Substitutions in a nanobody against protein adenylyltransferase

Target, protein adenylyltransferase: MKKQQIKTGWPKGNIVITKEEILKTLAKDKPELQKQFKVSKIALFGSYARGDQQAGSDVDILVEVDPSIGLDFVTLAERIERLLGVSVDLVSSRAVKPRAMKFIQPELIYV

Starting nanobody (the binder), numbered sequentially along the chain: QVQLVESGGGLVQPGRSLRLSCAASGYTFSEGRTAWYRQAPGKQRELVASIIGVGVTNYADSVKGRFTISRDNGKNTVYLQMNSLKPEDTAVYYCNVQRYDYWGQGTQVTVSS

The predicted pose of the binder on its target:
Amino acid sequence: MKKQQIKTGWPKGNIVITKEEILKTLAKDKPELQKQFKVSKIALFGSYARGDQQAGSDVDILVEVDPSIGLDFVTLAERIERLLGVSVDLVSSRAVKPRAMKFIQPELIYV
Amino acid sequence: QVQLVESGGGLVQPGRSLRLSCAASGYTFSEGRTAWYRQAPGKQRELVASIIGVGVTNYADSVKGRFTISRDNGKNTVYLQMNSLKPEDTAVYYCNVQRYDYWGQGTQVTVSS
Repeated sequence: MKKQQIKTGWPKGNIVITKEEILKTLAKDKPELQKQFKVSKIALFGSYARGDQQAGSDVDILVEVDPSIGLDFVTLAERIERLLGVSVDLVSSRAVKPRAMKFIQPELIYV
Repeated sequence: QVQLVESGGGLVQPGRSLRLSCAASGYTFSEGRTAWYRQAPGKQRELVASIIGVGVTNYADSVKGRFTISRDNGKNTVYLQMNSLKPEDTAVYYCNVQRYDYWGQGTQVTVSS
């Protein structure tokens, strides 16, 4: 019997960062994010907040940031993506239209 | 290219300890999510432990208090210290880097009288 060689094509459906891992990690780094980027609030939403995520799903994160952040918003998104090691969809609360917020609000989990 | 190499597996008696190592080439463990998974024959692969970001750790309930995941950035290596091993810990253990979906080839741990 030959052991399986794992070089490429490893099943990707087995790798899903958990809601608990995301929340613990964001909570731990929140003081540094507040200091460096002036983030006042951070929340998880979307499939990871609901518990119906699939492998490859982006982690949806809502932030409340000072309007002066400007281009550092991209840097913030990249920082969170590096921190979690998965694709992140970072959304400013200010950019969410009221209609969309109606659907997001019930699933928000603040850290 | 990135390679992950697990080592430290073996056959041990119940109650003993093993330390698994995951060494990387072409990748640096300083950030992101690195995890140990295990798969026993006929069972689904399960998360054992993970280390994320600045060192936030998570453990499966079945190993909490017995296993410790750690990272040595100087040696670019992630470890799994496994204490008080039980027969139900018998499995192939895999190191995984989530961001790029990198996996090692696995190391066998067998806990048996």

All structures and effects described here are computed predictions, and no binding was measured.

Mutant 1. Ile52→Val and Val56→Gln change the binder's CDR2. Ile52 rests against target Ile17, Glu21 and Thr25, and Val56 against target Lys24, Thr25 and Lys28. The mutant is a much poorer predicted binder and cannot be placed reliably on the target. Shortening one hydrophobic side chain while making another long and polar may spoil the fit, but the two effects cannot be separated. The starting design remains the parent sequence.

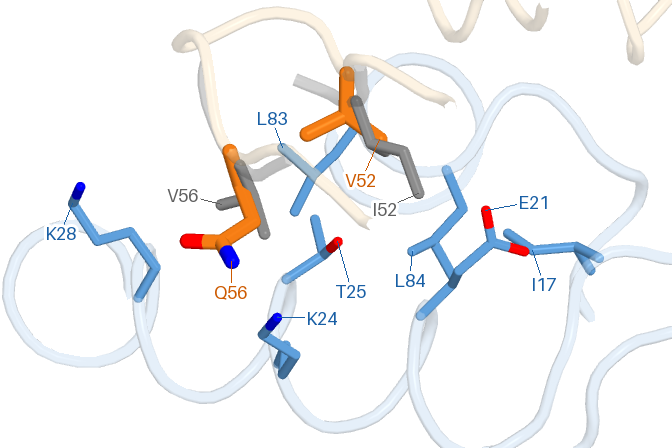
Ile52→Val and Val56→Gln laid onto the parent's pose near target Ile17, Glu21, Lys24, Thr25 and Lys28, with old side chains gray, new ones orange and target residues blue. Only one of the repeated predictions is pictured each time, with dashes for its possible hydrogen bonds; some don't hold up in repeat predictions, and the text doesn't count them.

Mutant 2. Val56→Asp puts a negative charge on the CDR2 residue that lies against target Lys24, Thr25 and Lys28. Predicted affinity falls sharply, and no dependable binding arrangement emerges. Nearby lysines might seem to invite an acid, but much of a lysine side chain is hydrocarbon, which valine probably covers better than aspartate can. Val56 stays.

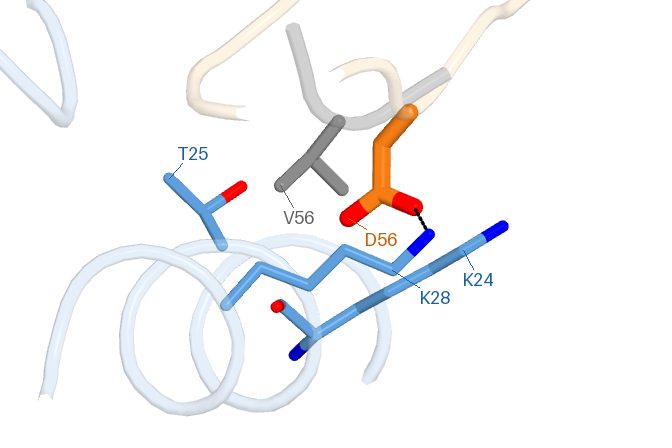
Val56→Asp with target Lys24, Thr25 and Lys28.

Mutant 3. Thr57→Ser removes a methyl group from a CDR2 residue whose backbone hydrogen-bonds to target Lys24. The substitution is expected to hurt, and the mutant's position on the target is uncertain. Serine offers the same backbone atoms, so the contacts do not explain the loss. Thr57 is retained.

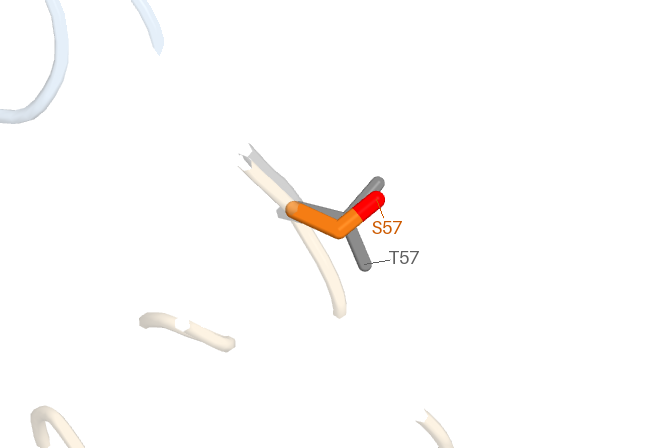
Thr57→Ser, with no target residue near enough to be drawn.

Mutant 4. Val54→Phe enlarges a CDR2 side chain that touches target Lys28. This is predicted to be harmless, though it brings no gain. The ring lies against target Leu83 instead, so one nonpolar contact seems to replace another of similar worth. The parent sequence keeps valine.

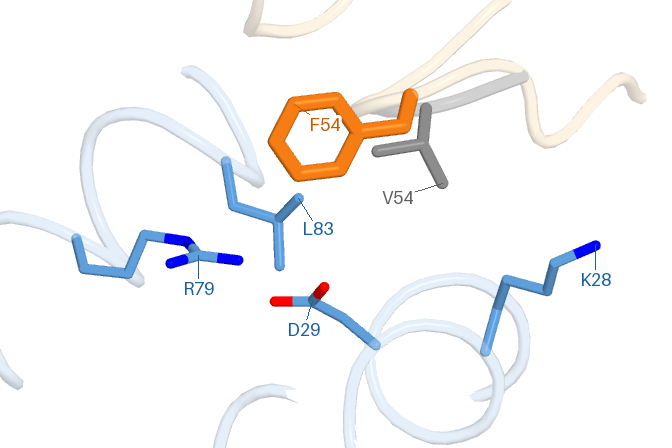
Val54→Phe with target Lys28, Asp29, Arg79 and Leu83.

Mutant 5. Ser50→Arg replaces a small CDR2 residue that hydrogen-bonds to target Glu21. The substitution is predicted to be very harmful, leaving no credible model of the complex. Arginine could pair with glutamate in principle, but it may be too long for this spot, and binder Arg33 already forms a salt bridge with Glu21. Ser50 stays.

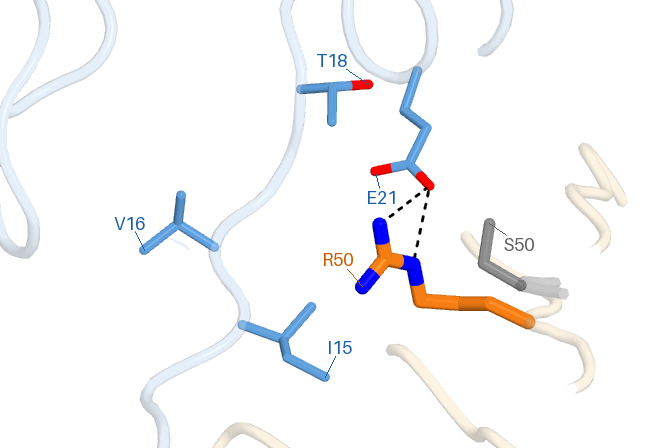
Ser50→Arg with target Ile15, Val16, Thr18 and Glu21.

Mutant 6. Asn58→Phe in CDR2 is combined with Arg99→Tyr in CDR3. Asn58 touches target Glu21 and hydrogen-bonds to Lys24, while Arg99 forms a salt bridge with target Glu81 and meets Gly85 through packing and a backbone hydrogen bond. Predicted affinity is essentially unchanged. Phe58 lies along target Glu20, Glu21 and Lys24. Tyr99 touches and hydrogen-bonds to Glu81 and preserves the Gly85 contacts. Added packing may offset the lost polar interactions, or one substitution may cancel the other. Neither is carried forward.

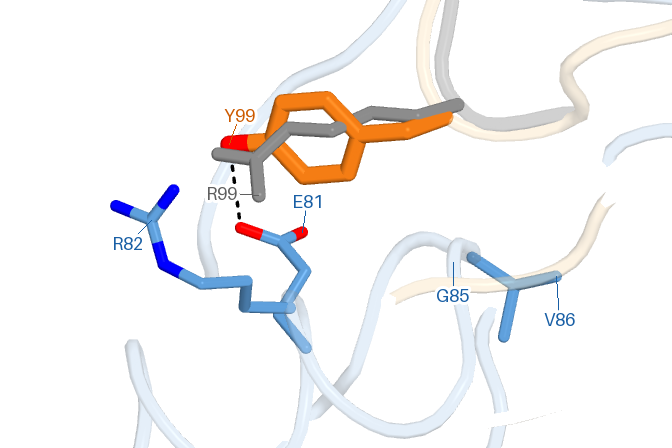
Arg99→Tyr with target Glu81, Arg82, Gly85 and Val86.

Mutant 7. Ile52→Asn places a small amide in CDR2 where isoleucine contacts target Ile17, Glu21 and Thr25. The result is a much better predicted binder. Asn52 hydrogen-bonds to Thr25, and the nanobody shifts on the target. Binder Arg33 gains contact with target Leu84 and Gly85, and binder Val54 with Thr25. In exchange, the hydrogen bonds from binder Gly32 to target Arg82 and from binder Ser50 to target Glu21 disappear, as does the contact of binder Val56 with Lys28. A compact polar side chain probably suits the threonine hydroxyl and lets the neighbouring residues settle more favorably. This mutant becomes the parent sequence.

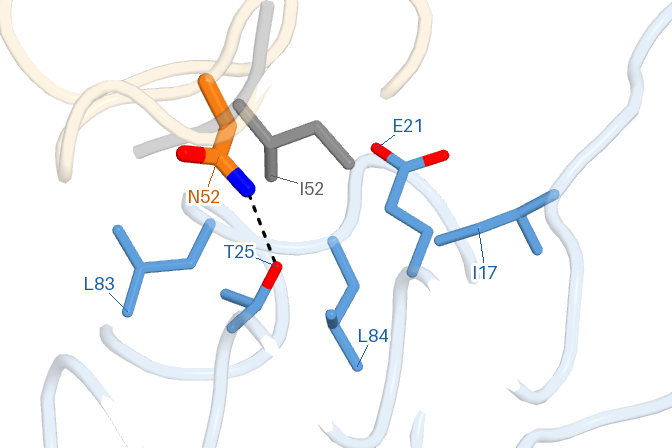
Ile52→Asn with target Ile17, Glu21, Thr25, Leu83 and Leu84.

Mutant 8. Arg33→Ser shortens a CDR1 residue with many partners. In the parent sequence, Arg33 forms a salt bridge with target Glu21, hydrogen-bonds to the Val16 backbone, lies against Ile17, Leu84 and Gly85, and shares a backbone hydrogen bond with Arg82. Predicted affinity falls steeply. Ser33 keeps only the bond to Arg82. The nanobody moves, bringing binder Arg99 against target Glu81 and taking binder Val54 away from target Leu83. Serine seems to lack both the reach and the charge to join these two parts of the target. Arg33 is kept.

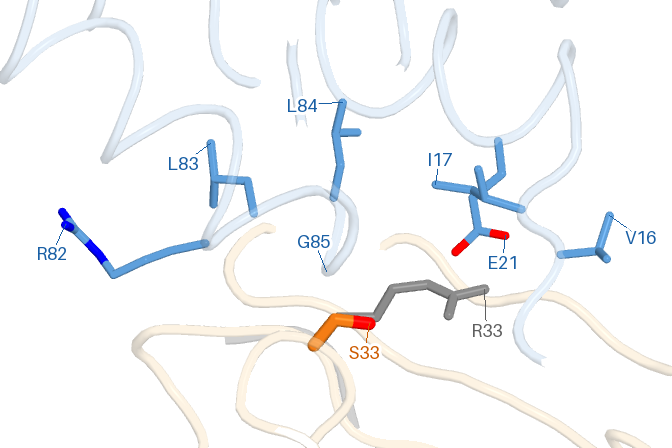
Arg33→Ser with target Val16, Ile17, Glu21, Arg82, Leu84 and Gly85.

Mutant 9. Gln98→Gly and Arg99→His alter adjacent CDR3 residues. Gln98 touches target Ile15. Arg99 forms a salt bridge with target Glu81 and contacts Gly85 and Arg82, which puts two positive charges close together. The pair is expected to help. Gly98 only grazes Gly85, and His99 sits against Glu81 and Arg82. A mostly neutral histidine may relieve the repulsion, and glycine may let the loop bend more easily, but neither can be credited alone. Both join Asn52 in the parent sequence.

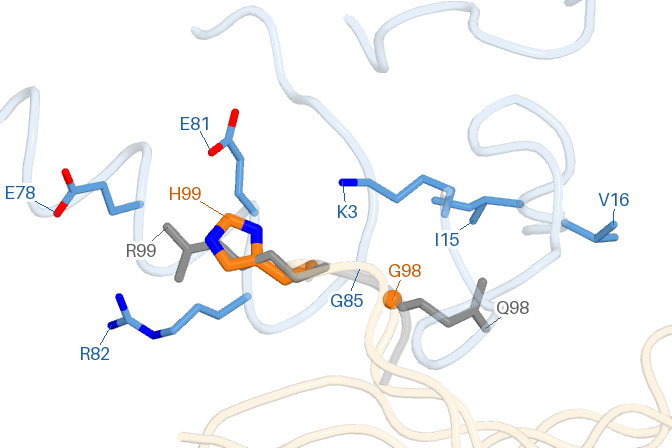
Gln98→Gly and Arg99→His with target Ile15, Glu81, Arg82 and Gly85.

Mutant 10. Asn52→Ile restores the original CDR2 residue in place of the one that hydrogen-bonds to target Thr25. The reversion is expected to hurt badly, and the nanobody no longer docks convincingly. Isoleucine's side chain cannot make that bond, and the preference for asparagine evidently persists with the altered CDR3. Asn52 stays.

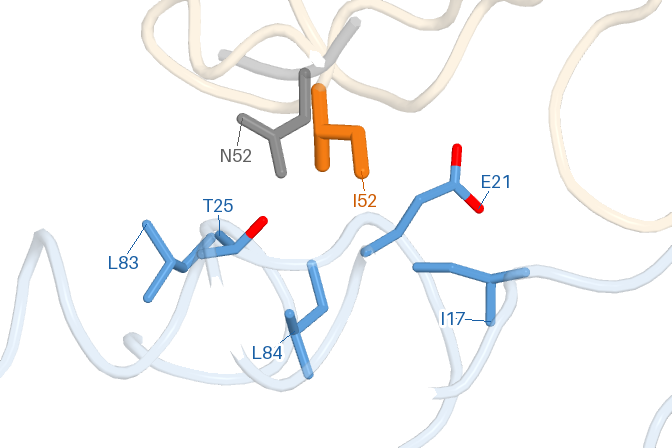
Asn52→Ile with target Ile17, Glu21, Thr25, Leu83 and Leu84.

Mutant 11. Asp101→Val removes a charge from a CDR3 residue in only faint contact with target Thr8. This mutant is a poorer predicted binder. Val101 brushes target Gln4, Gln5 and Ile6, and as the nanobody shifts, its His99 leaves target Glu81 for Gly85 and Val86. With so little direct contact at position 101, the cost may be indirect, perhaps through the shape of CDR3. The parent sequence is unchanged.

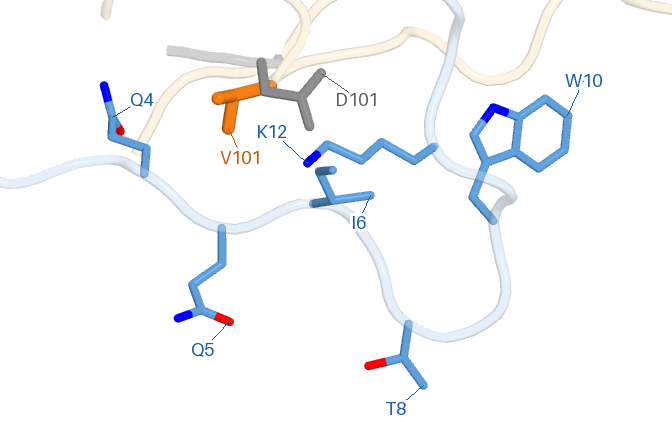
Asp101→Val with target Gln4, Gln5, Ile6 and Thr8.

Mutant 12. Arg33→Tyr in CDR1 comes with Val56→Asn in CDR2. Arg33 pairs with target Glu21 and also engages Val16, Ile17, Arg82, Leu84 and Gly85, while Val56 now touches only target Lys24. Together they are predicted to be severely harmful, and the complex cannot be modelled with confidence. Tyrosine cannot form the salt bridge and asparagine makes position 56 polar, so either or both could be responsible. Neither is adopted.

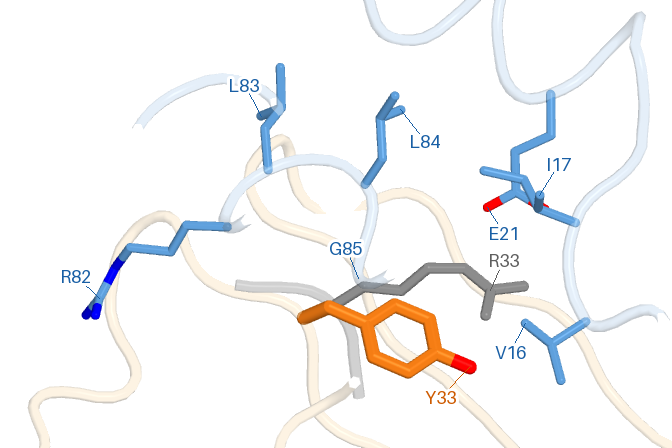
Arg33→Tyr with target Val16, Ile17, Glu21, Arg82, Leu84 and Gly85.

Mutant 13. Asn52→His in CDR2 is paired with Gly98→Asp in CDR3. Asn52 hydrogen-bonds to target Thr25, and Gly98 lightly touches target Gly85. Predicted affinity falls a long way. His52 nevertheless hydrogen-bonds to Thr25, Glu21 and the Leu83 backbone and rests against Glu21, Thr25 and Leu84, while Asp98 still only skims Gly85. The nanobody shifts, and its Asn58 meets target Glu21. However, binder Val54 loses its contact with Thr25 and its backbone bond to Lys28, and binder Trp103 leaves target Trp10. The larger ring, the new acid or both may displace the binder at a cost that the extra bonds do not repay. The parent sequence stands.

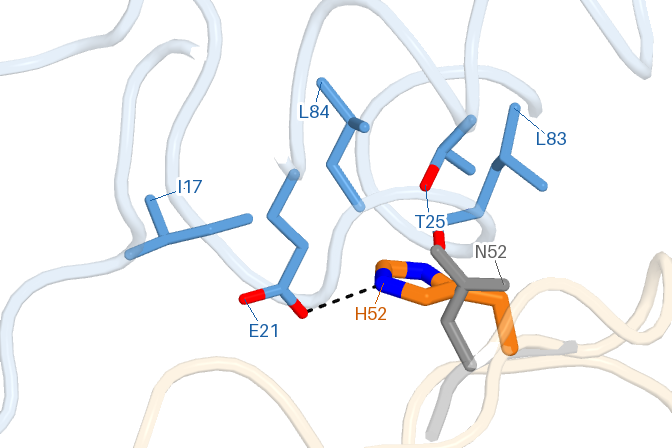
Asn52→His with target Ile17, Glu21, Thr25, Leu83 and Leu84.

Mutant 14. Arg33→Trp puts a large aromatic ring in CDR1, where arginine links target Val16, Ile17 and Glu21 with Arg82, Leu84 and Gly85. The substitution is predicted to be harmful. Trp33 keeps the backbone bond to Arg82 and the packing against Leu84 and Gly85, but loses Val16, Ile17 and Glu21. The retained packing may be why the loss is milder than with serine, although bulk does not appear to replace arginine's charged, hydrogen-bonding tip. Arg33 remains.

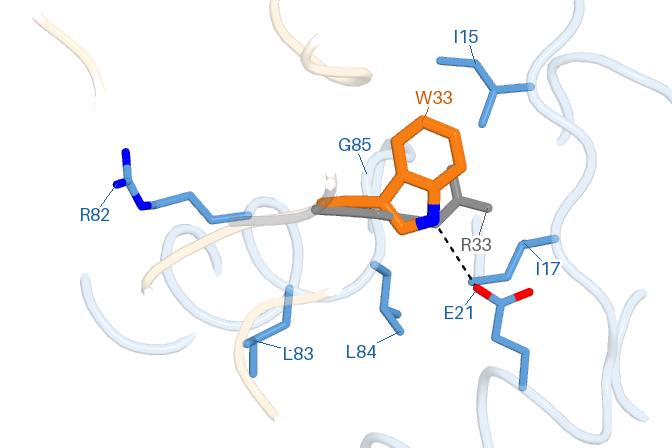
Arg33→Trp with target Ile17, Glu21, Arg82, Leu84 and Gly85.

Mutant 15. Asn52→Tyr exchanges the CDR2 amide bonded to target Thr25 for a phenol. The mutant is a far poorer predicted binder, with no trustworthy placement on the target. Tyrosine can hydrogen-bond, but its hydroxyl lies at the far end of a ring that is probably too large for the site. Asn52 is retained.

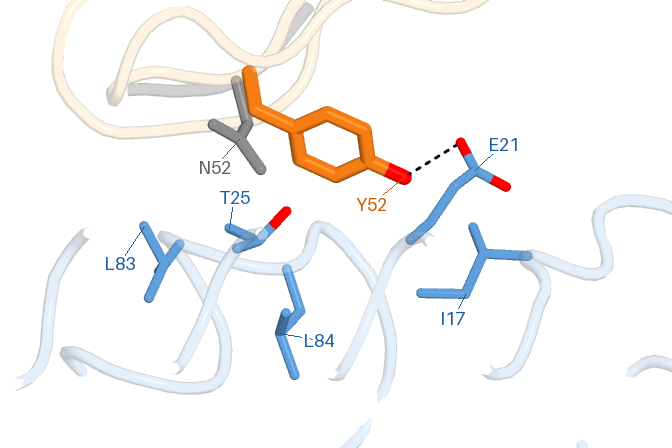
Asn52→Tyr with target Ile17, Glu21, Thr25, Leu83 and Leu84.

Mutant 16. Val54→Leu and Val56→Tyr enlarge two CDR2 side chains. Val54 contacts target Thr25, Lys28, Asp29 and Leu83, and its backbone hydrogen-bonds to Lys28. Val56 touches target Lys24. The combination is expected to hurt greatly. Leu54 keeps the same neighbours but loses the backbone bond, and Tyr56 reaches Glu21 as well as Lys24. Extra bulk may disturb how the loop sits on the target helix, though the similar contacts explain little of so large a loss and neither substitution is isolated. Both valines stay.

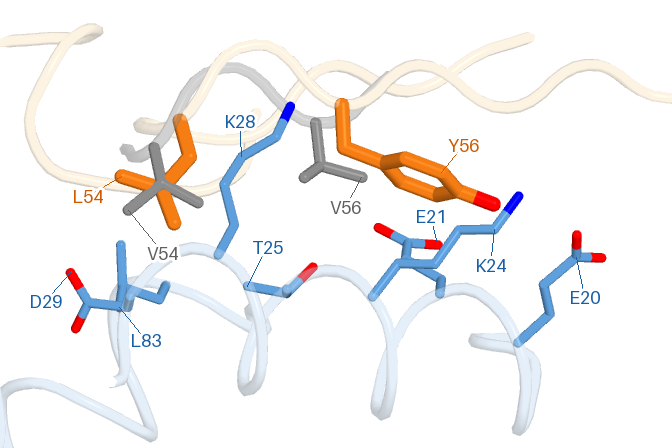
Val54→Leu and Val56→Tyr with target Glu21, Lys24, Thr25, Lys28, Asp29 and Leu83.

The best design overall is mutant 9, which carries Ile52→Asn, Gln98→Gly and Arg99→His. It is a much better predicted binder than the starting nanobody, and its modelled interface is moderately confident.

Final sequence: QVQLVESGGGLVQPGRSLRLSCAASGYTFSEGRTAWYRQAPGKQRELVASINGVGVTNYADSVKGRFTISRDNGKNTVYLQMNSLKPEDTAVYYCNVGHYDYWGQGTQVTVSS

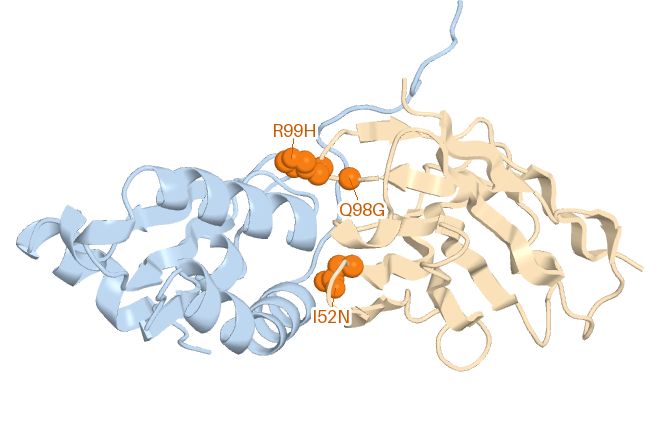
The whole final complex, with the target pale blue, the binder pale orange and the side chains that differ from the start as orange spheres.

Against this target, the predictions most clearly favor arginine at binder position 33 and asparagine at 52. Arg33 has the length and charge to pair with target Glu21, bond to the Val16 backbone and cover Ile17, Leu84 and Gly85, and neither serine nor tryptophan matches it. Position 52 appears to need a compact hydrogen-bonding partner for target Thr25, with isoleucine and tyrosine both strongly disfavored.

Around them, the models favor valines at binder positions 54 and 56, lying along the target helix that carries Lys24, Thr25, Lys28 and Asp29. Phenylalanine at 54 is tolerated in the starting design, whereas aspartate at 56 is best avoided despite the nearby lysines. In CDR3, Gly98 and His99 are favored as a pair, with histidine against target Glu81 and Arg82. Arginine at binder position 50, serine at 57 and valine at 101 all lower predicted affinity. The framework completes the modelled interface, with binder Arg45, Tyr94 and Trp103 against target Trp10 and binder Leu47 against target Val16, although these positions are untested.